The target is an HTH LytTR-type domain-containing protein from Cytophagales.

Target sequence: MKTIISMNTFTKSIIPEKLIYNYGKKAVEFNNIKYIESFAGNYSMIRLNGKGYICSSFTLKHYTSKLEGRCNFFLARKGLLLNLEFIQEIVDEKGVKSVRLSTGEVFKLSRRLGSRLIDYLNEN

Starting nanobody, numbered sequentially rather than by an antibody scheme: QLQLVESGGGLVQAGGSLRLSCTASGSSDIMGWFRQGPGKEREFVAVILWDGGNTYYADSVKGRFTISRDNAKNTLYLQMNSLKSEDTAVYYCAAHELKGEFILVWGKGTRVTVSS

Structure prediction before any mutation:
Amino acid sequence: MKTIISMNTFTKSIIPEKLIYNYGKKAVEFNNIKYIESFAGNYSMIRLNGKGYICSSFTLKHYTSKLEGRCNFFLARKGLLLNLEFIQEIVDEKGVKSVRLSTGEVFKLSRRLGSRLIDYLNEN
Amino acid sequence: QLQLVESGGGLVQAGGSLRLSCTASGSSDIMGWFRQGPGKEREFVAVILWDGGNTYYADSVKGRFTISRDNAKNTLYLQMNSLKSEDTAVYYCAAHELKGEFILVWGKGTRVTVSS
Repeated sequence: MKTIISMNTFTKSIIPEKLIYNYGKKAVEFNNIKYIESFAGNYSMIRLNGKGYICSSFTLKHYTSKLEGRCNFFLARKGLLLNLEFIQEIVDEKGVKSVRLSTGEVFKLSRRLGSRLIDYLNEN
Repeated sequence: QLQLVESGGGLVQAGGSLRLSCTASGSSDIMGWFRQGPGKEREFVAVILWDGGNTYYADSVKGRFTISRDNAKNTLYLQMNSLKSEDTAVYYCAAHELKGEFILVWGKGTRVTVSS
């Protein structure tokens, strides 16, 4: 295993905004969302820090359009919109790159989008 | 508020089968199963959409687990075949009551232990 990015190299951005949900009745700060991923075809699953999920009947494209390049979110692979504040490291095992979050989750990266993510983290 | 009650957990030998049930107090747009193994985070297992009945499975359970439901009884099932030790977990029924962006409603869970 070869570590190619560590959390210590990422520069945190501005104070995060909030996701408003439950028809406007509730809110969660974006810095409390670890990732958003495609789910059950046309749904999105929003993974909160801790043990909660918000299930959304909006597609991942809806969130990518609103968040990528803003609020520290990045499309890390097809179907995965990742909060960069939670990245602990990116590692390479025999040509396969993976990202590990500070909370323990590990996601394989595609070659193209993984390279984009690495370039972005090295420039910011 | 929608309430979910799981049942059917227990001890089973590897290679065996078990069926979990989840009774809901009302209708939901999507229902599914998640599980949490020892020292692990809660992970997706399977889901079934109310509209059309489409199903989706985690790669680790495809071909071994089957999700289904009985709309008349508001009951969700998970048939688990060819069980492995890594399937040992607390299994949670989950539901999304309405379209939109909502916190998933969870049951209290039912424990499944797969012995070698």

All the structures and binding effects described here are predicted by computation, and none is measured.

Problem: What does H96I, near the start of the nanobody's CDR3 loop, do to the starting design?

Solution: Predicted binding is far weaker. H96 rests against target C55 and hydrogen bonds to its backbone, while the mutant cannot be placed reliably on the target. Isoleucine's side chain cannot make that bond, and its branching may be awkward so close to a target strand. The starting design remains the parent sequence, the best so far and the basis for the next mutant.

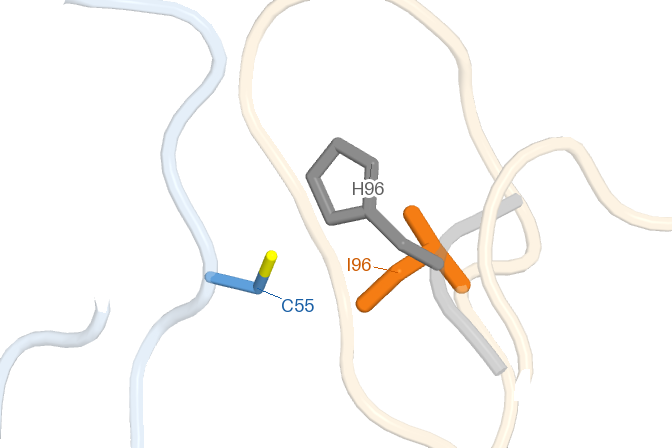
H96I is shown beside target C55, with the old side chain in gray, the new one in orange and the target in blue. Throughout, dashed lines are the polar contacts of just the one model drawn; the description keeps to bonds found in a majority of the models.

Problem: How does the nanobody respond to V47Y, at the beginning of CDR2?

Solution: Predicted affinity falls sharply, and the edit is dropped. The small valine sits against the ring of target F39. With tyrosine there, the modelled complex is too uncertain to read, but a reasonable guess is that this spot has little room for a second ring.

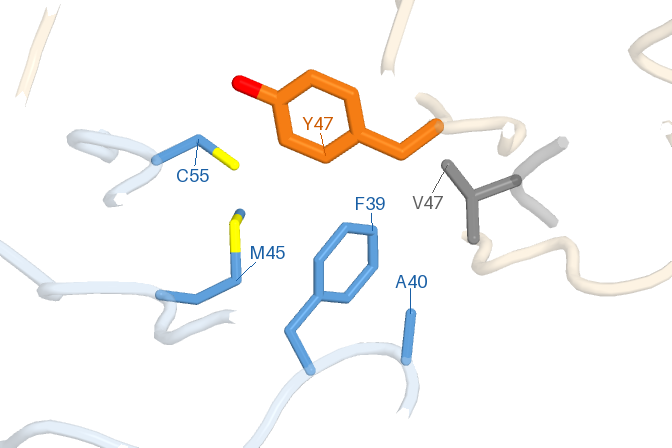
V47Y appears with target F39, A40, M45 and C55.

Problem: What about Y56L, at the other end of CDR2?

Solution: This mutant is inferior by the score, so tyrosine stays. Binder Y56 lies against A40 and G41 in a target loop. Such small residues leave the backbone exposed, and a flat ring probably covers it better than leucine can, although the mutant gives no dependable pose to check.

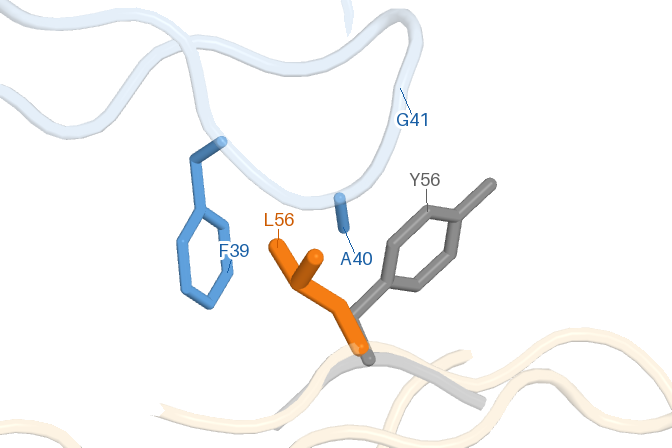
Y56L is overlaid on the parent's pose, near target F39, A40 and G41.

Problem: What happens when G100Q adds a side chain in the middle of CDR3?

Solution: Predicted binding is weaker, and the parent sequence is kept. Binder G100 uses its backbone to hydrogen bond with target S57, including a direct link between the two main chains. Glycine's flexibility may make that approach easier. Whether glutamine keeps those bonds is unclear, because the mutant's placement is uncertain.

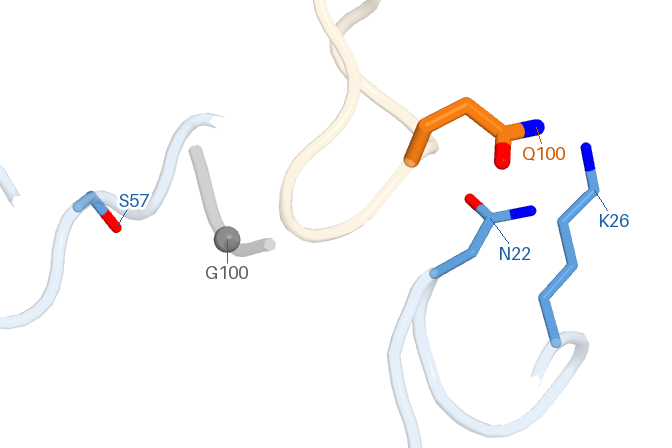
G100Q is laid onto the parent's pose with target N22, K26 and S57.

Problem: How does I30F, which puts an aromatic ring in CDR1, compare?

Solution: Predicted affinity rises. Isoleucine touches only target F39, whereas phenylalanine also reaches target Y43 and C55, and binder H96 gains a contact with that same Y43. The larger side chain seems to cover more of this hydrophobic patch on the target's strands. I30F joins the parent sequence.

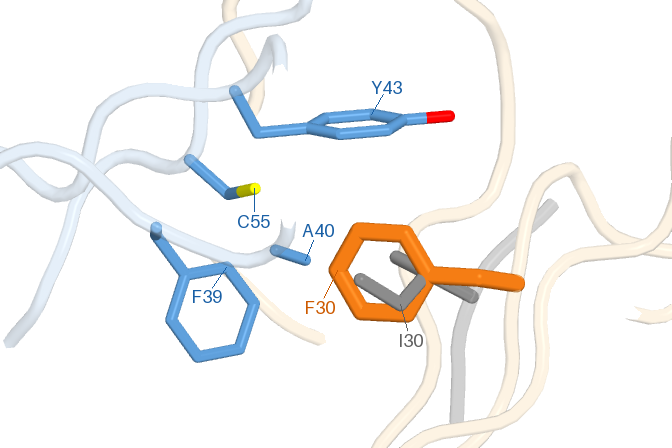
I30F is shown among target F39, A40, Y43 and C55.

Problem: What is the effect of I103E, which places a negative charge late in CDR3?

Solution: The mutant is superior by the score. Isoleucine lies against target Y21 and I54. Glutamate gives up I54 but stays against Y21, hydrogen bonds to it and forms a salt bridge with target K26. Elsewhere, binder F34 loses contact with target M45. The gain plausibly comes from giving a tyrosine hydroxyl and a lysine the polar partner that isoleucine cannot be. I103E is carried forward alongside I30F.

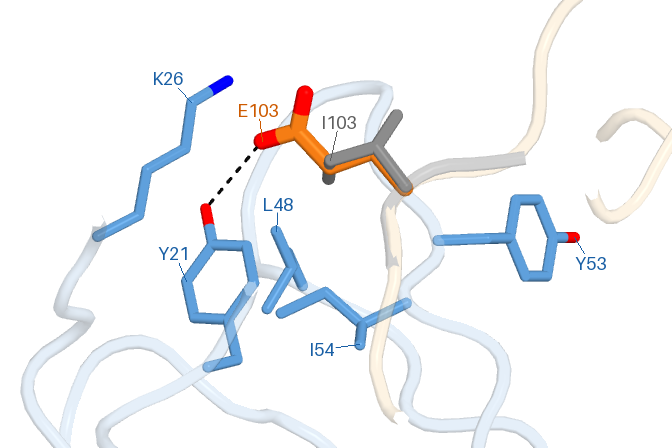
I103E appears with target Y21, K26, L48, Y53 and I54.

Problem: What comes of F30L+H96A+E101I, with one edit in CDR1 and two in CDR3?

Solution: Predicted binding is stronger, and all three edits enter the parent sequence. Yet each new residue touches less of the target. Binder L30 keeps target F39 but loses Y43 and C55. Binder A96 still meets target C55, without histidine's hydrogen bond or its contact with Y43. Binder I101 retains the packing on target Y21 and S56 and the backbone bond to N22, but gives up F58 and a hydrogen bond to Y63.

The surroundings shift too: binder L98 settles against target Y43 as binder D29 and L49 leave it, and binder E41 comes against target E105. These contacts do not readily explain the gain, and no single edit can take the credit. They do show that the side-chain hydrogen bond at position 96 is dispensable here, so the trouble with H96I may be one of shape.

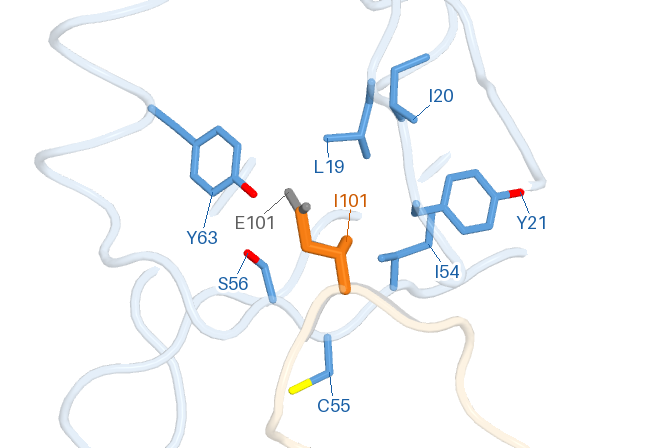
E101I, one of the three edits, is shown with target residues including Y21, I54, S56 and Y63.

Problem: With those edits in place, what does I101H do in CDR3?

Solution: Predicted affinity falls steeply. Histidine keeps isoleucine's contacts with target Y21, S56 and N22, adds target L19 and F58, and hydrogen bonds to Y63 on a target helix. On contacts alone it would look like an improvement. Perhaps partly burying a polar ring costs more than the new bond repays. Isoleucine stays.

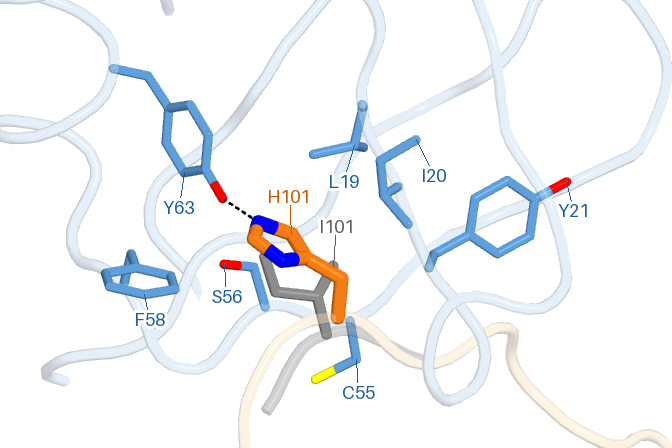
I101H is drawn with target residues including L19, Y21, S56, F58 and Y63.

Problem: How does Y56L+G100N+I101H, spanning CDR2 and CDR3, fare?

Solution: It is far inferior by the score and is set aside. In the parent sequence, binder Y56 covers target A40 and G41, while binder G100 and I101 make backbone bonds to target S57 and N22, respectively. No trustworthy pose emerges to show what survives. Y56L and I101H are each unfavorable alone, so the result says little about G100N itself.

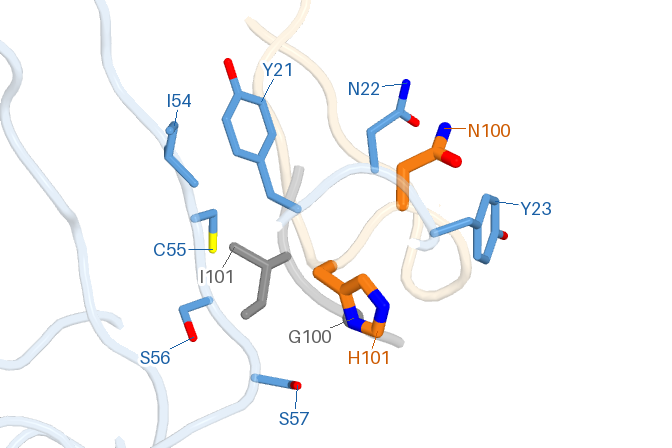
I101H and G100N are overlaid on the parent's pose, near target Y21, N22, S56 and S57.

Problem: What if I101W puts the largest aromatic side chain at this CDR3 position?

Solution: Predicted binding is much weaker, so the edit is not kept. Tryptophan spreads across target Y21, N22, Y23, I54, S56 and F58, but the backbone bond to N22 disappears. Binder F102 leaves target N22 and Y23 for Y43, and binder E103 loses its hydrogen bond to target Y21. New contacts from binder F34 to target M45 and from binder V47 to target A40 evidently do not compensate. The bulky ring appears to unseat its neighbors in the loop.

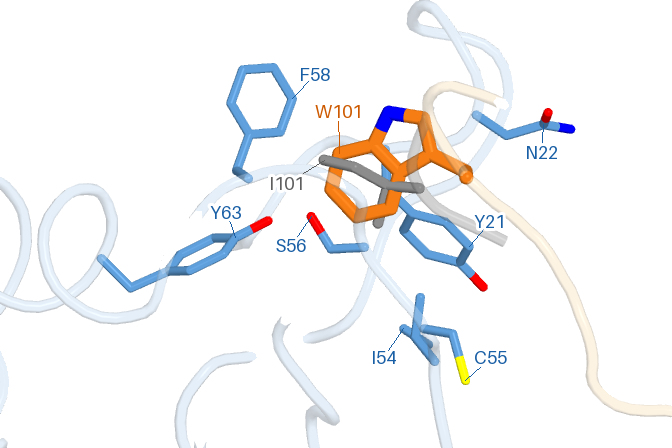
I101W is shown with target residues including Y21, N22, I54, S56 and F58.

Problem: Back in CDR1, how does the positive charge of L30R play out?

Solution: Predicted affinity falls a long way. Leucine touches target F39, while arginine leaves it to lie along target Y43 and C55. Binder L104 loses target C55, and binder E103 trades its hydrogen bond to target Y21 for a backbone-mediated one to N22. Isoleucine, phenylalanine and leucine at position 30 all reach target F39, which suggests that a nonpolar partner for that ring matters. The parent sequence keeps leucine.

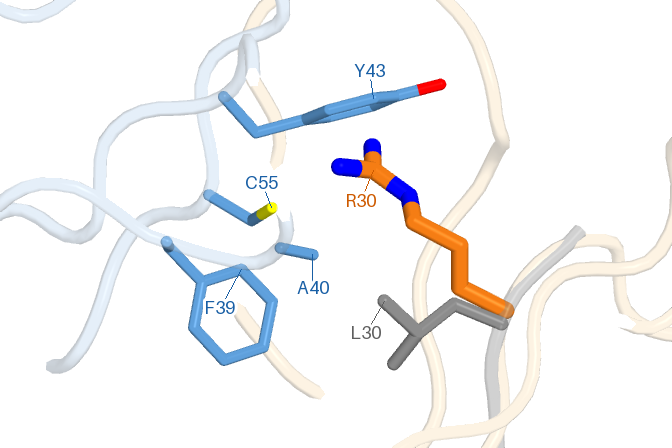
L30R appears beside target F39, A40, Y43 and C55.

Problem: What does W50R, an arginine in CDR2, do?

Solution: Predicted binding is essentially unchanged. Neither tryptophan nor arginine makes a lasting contact with the target, which probably explains why such a drastic change in chemistry matters so little. The parent sequence stays as it is.

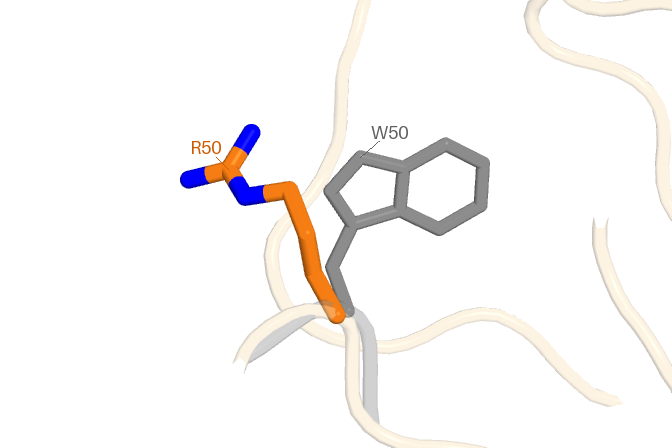
W50R is shown with no target residue near enough to draw.

Problem: What is the result of Y56T+L98F+I101K, across CDR2 and CDR3?

Solution: By the score, this mutant is far inferior, and none of its edits is kept. It replaces the tyrosine over target A40 and G41, the leucine against target Y43, and the isoleucine against target Y21 and S56. Losing the flat ring or putting a charge at position 101 could each be costly, but with three edits and no reliable model of the complex, the cause stays open.

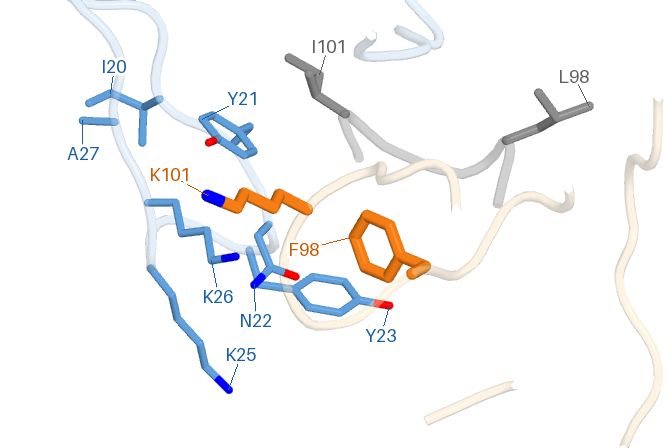
I101K and L98F are laid onto the parent's pose, with target residues including Y21, N22, Y23 and K26.

Problem: And V47Y+G100Y+I101E, which adds two tyrosines and returns position 101 to glutamate?

Solution: Predicted binding is far weaker. Binder Y47 touches target F39 as valine does, and binder Y100 keeps the bonds to target S57 while adding Y23 and F58. Binder E101 holds on to target N22 and S56, exchanges Y21 for I54 and F58, and hydrogen bonds to Y63. Meanwhile, binder E41, F44 and Y56 lose their contacts with target E105, F39 and G41, respectively. That pattern would fit crowding by V47Y, which is very unfavorable alone, though the other edits may contribute. The parent sequence stands.

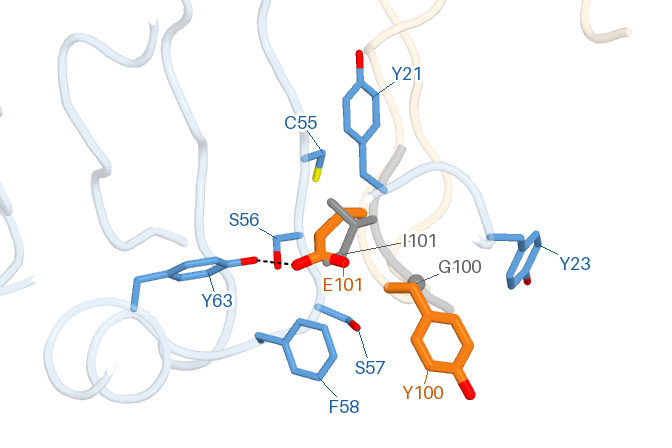
I101E and G100Y are drawn with target residues including Y21, Y23, S57, F58 and Y63.

Problem: What follows when E103M swaps a CDR3 charge for a flexible nonpolar side chain?

Solution: Predicted affinity falls, and glutamate is retained. Methionine touches more of the target, lying against Y21, L48, G52, Y53 and I54, but it forms neither the hydrogen bond to Y21 nor the salt bridge to K26. Binder Y56 also slips off target G41. Glutamate now outranks two hydrophobic residues here, suggesting that its polar pairing is worth more than broader packing.

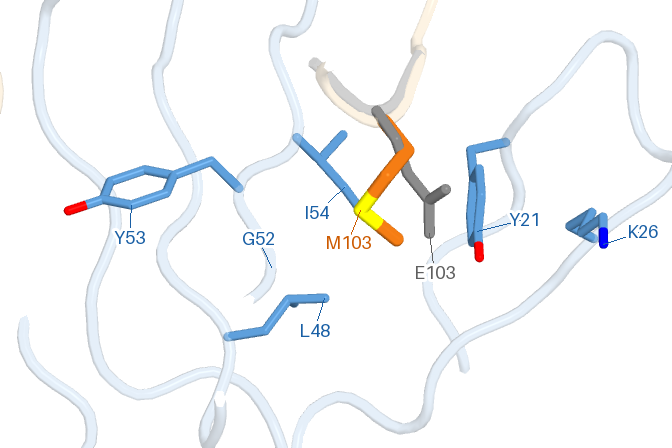
E103M is shown among target Y21, K26, L48, G52, Y53 and I54.

Problem: How does G100Y behave on its own in CDR3?

Solution: The mutant is inferior by the score, so glycine stays. Tyrosine preserves the hydrogen bonds to target S57 and adds a contact with target Y23, so the contacts do not explain the loss. Since glutamine is also unfavorable here, the loop may prefer a backbone shape that comes most easily to glycine.

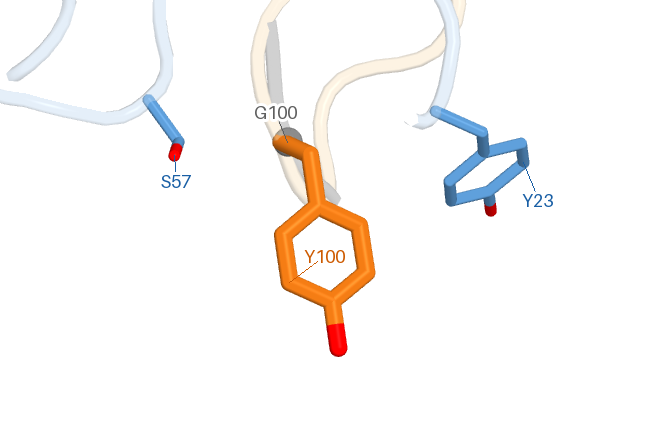
G100Y appears next to target Y23 and S57.

The best design overall is the starting nanobody with I30L+H96A+E101I+I103E. Its predicted binding is far stronger than that of the start, and its interface is modelled with confidence.

Final sequence: QLQLVESGGGLVQAGGSLRLSCTASGSSDLMGWFRQGPGKEREFVAVILWDGGNTYYADSVKGRFTISRDNAKNTLYLQMNSLKSEDTAVYYCAAAELKGIFELVWGKGTRVTVSS

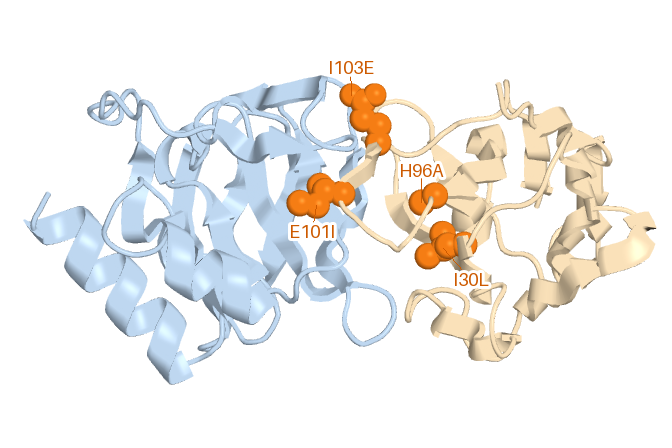
The final complex shows the target in pale blue and the nanobody in pale orange, with the side chains that differ from the start as orange spheres.

For this target, the predictions favor a CDR3 that pairs with it backbone to backbone: binder G100, I101, F102 and L104 bond to target S57, N22, C55 and Y53, respectively. Along that loop, they prefer glycine at 100, isoleucine over histidine or tryptophan at 101, and glutamate at 103 to meet target Y21 and K26. A small alanine fits at 96, though it is tested only alongside other edits.

Beside the loop, the favored surface is mostly nonpolar. Binder L30, F44 and V47 gather around target F39, binder L98 meets target Y43, and binder F34, L104 and W106 lie against target Y53. The flat ring of binder Y56 covers target A40 and G41, while binder E41 adds salt bridges to target K34 and R47.

The predictions argue against arginine at binder position 30, a bulky ring at 47, leucine at 56, isoleucine at 96, a large side chain at 100 and a nonpolar one at 103. Touching more of the target is not enough by itself, as mutants at 100, 101 and 103 all do so with weaker predicted binding.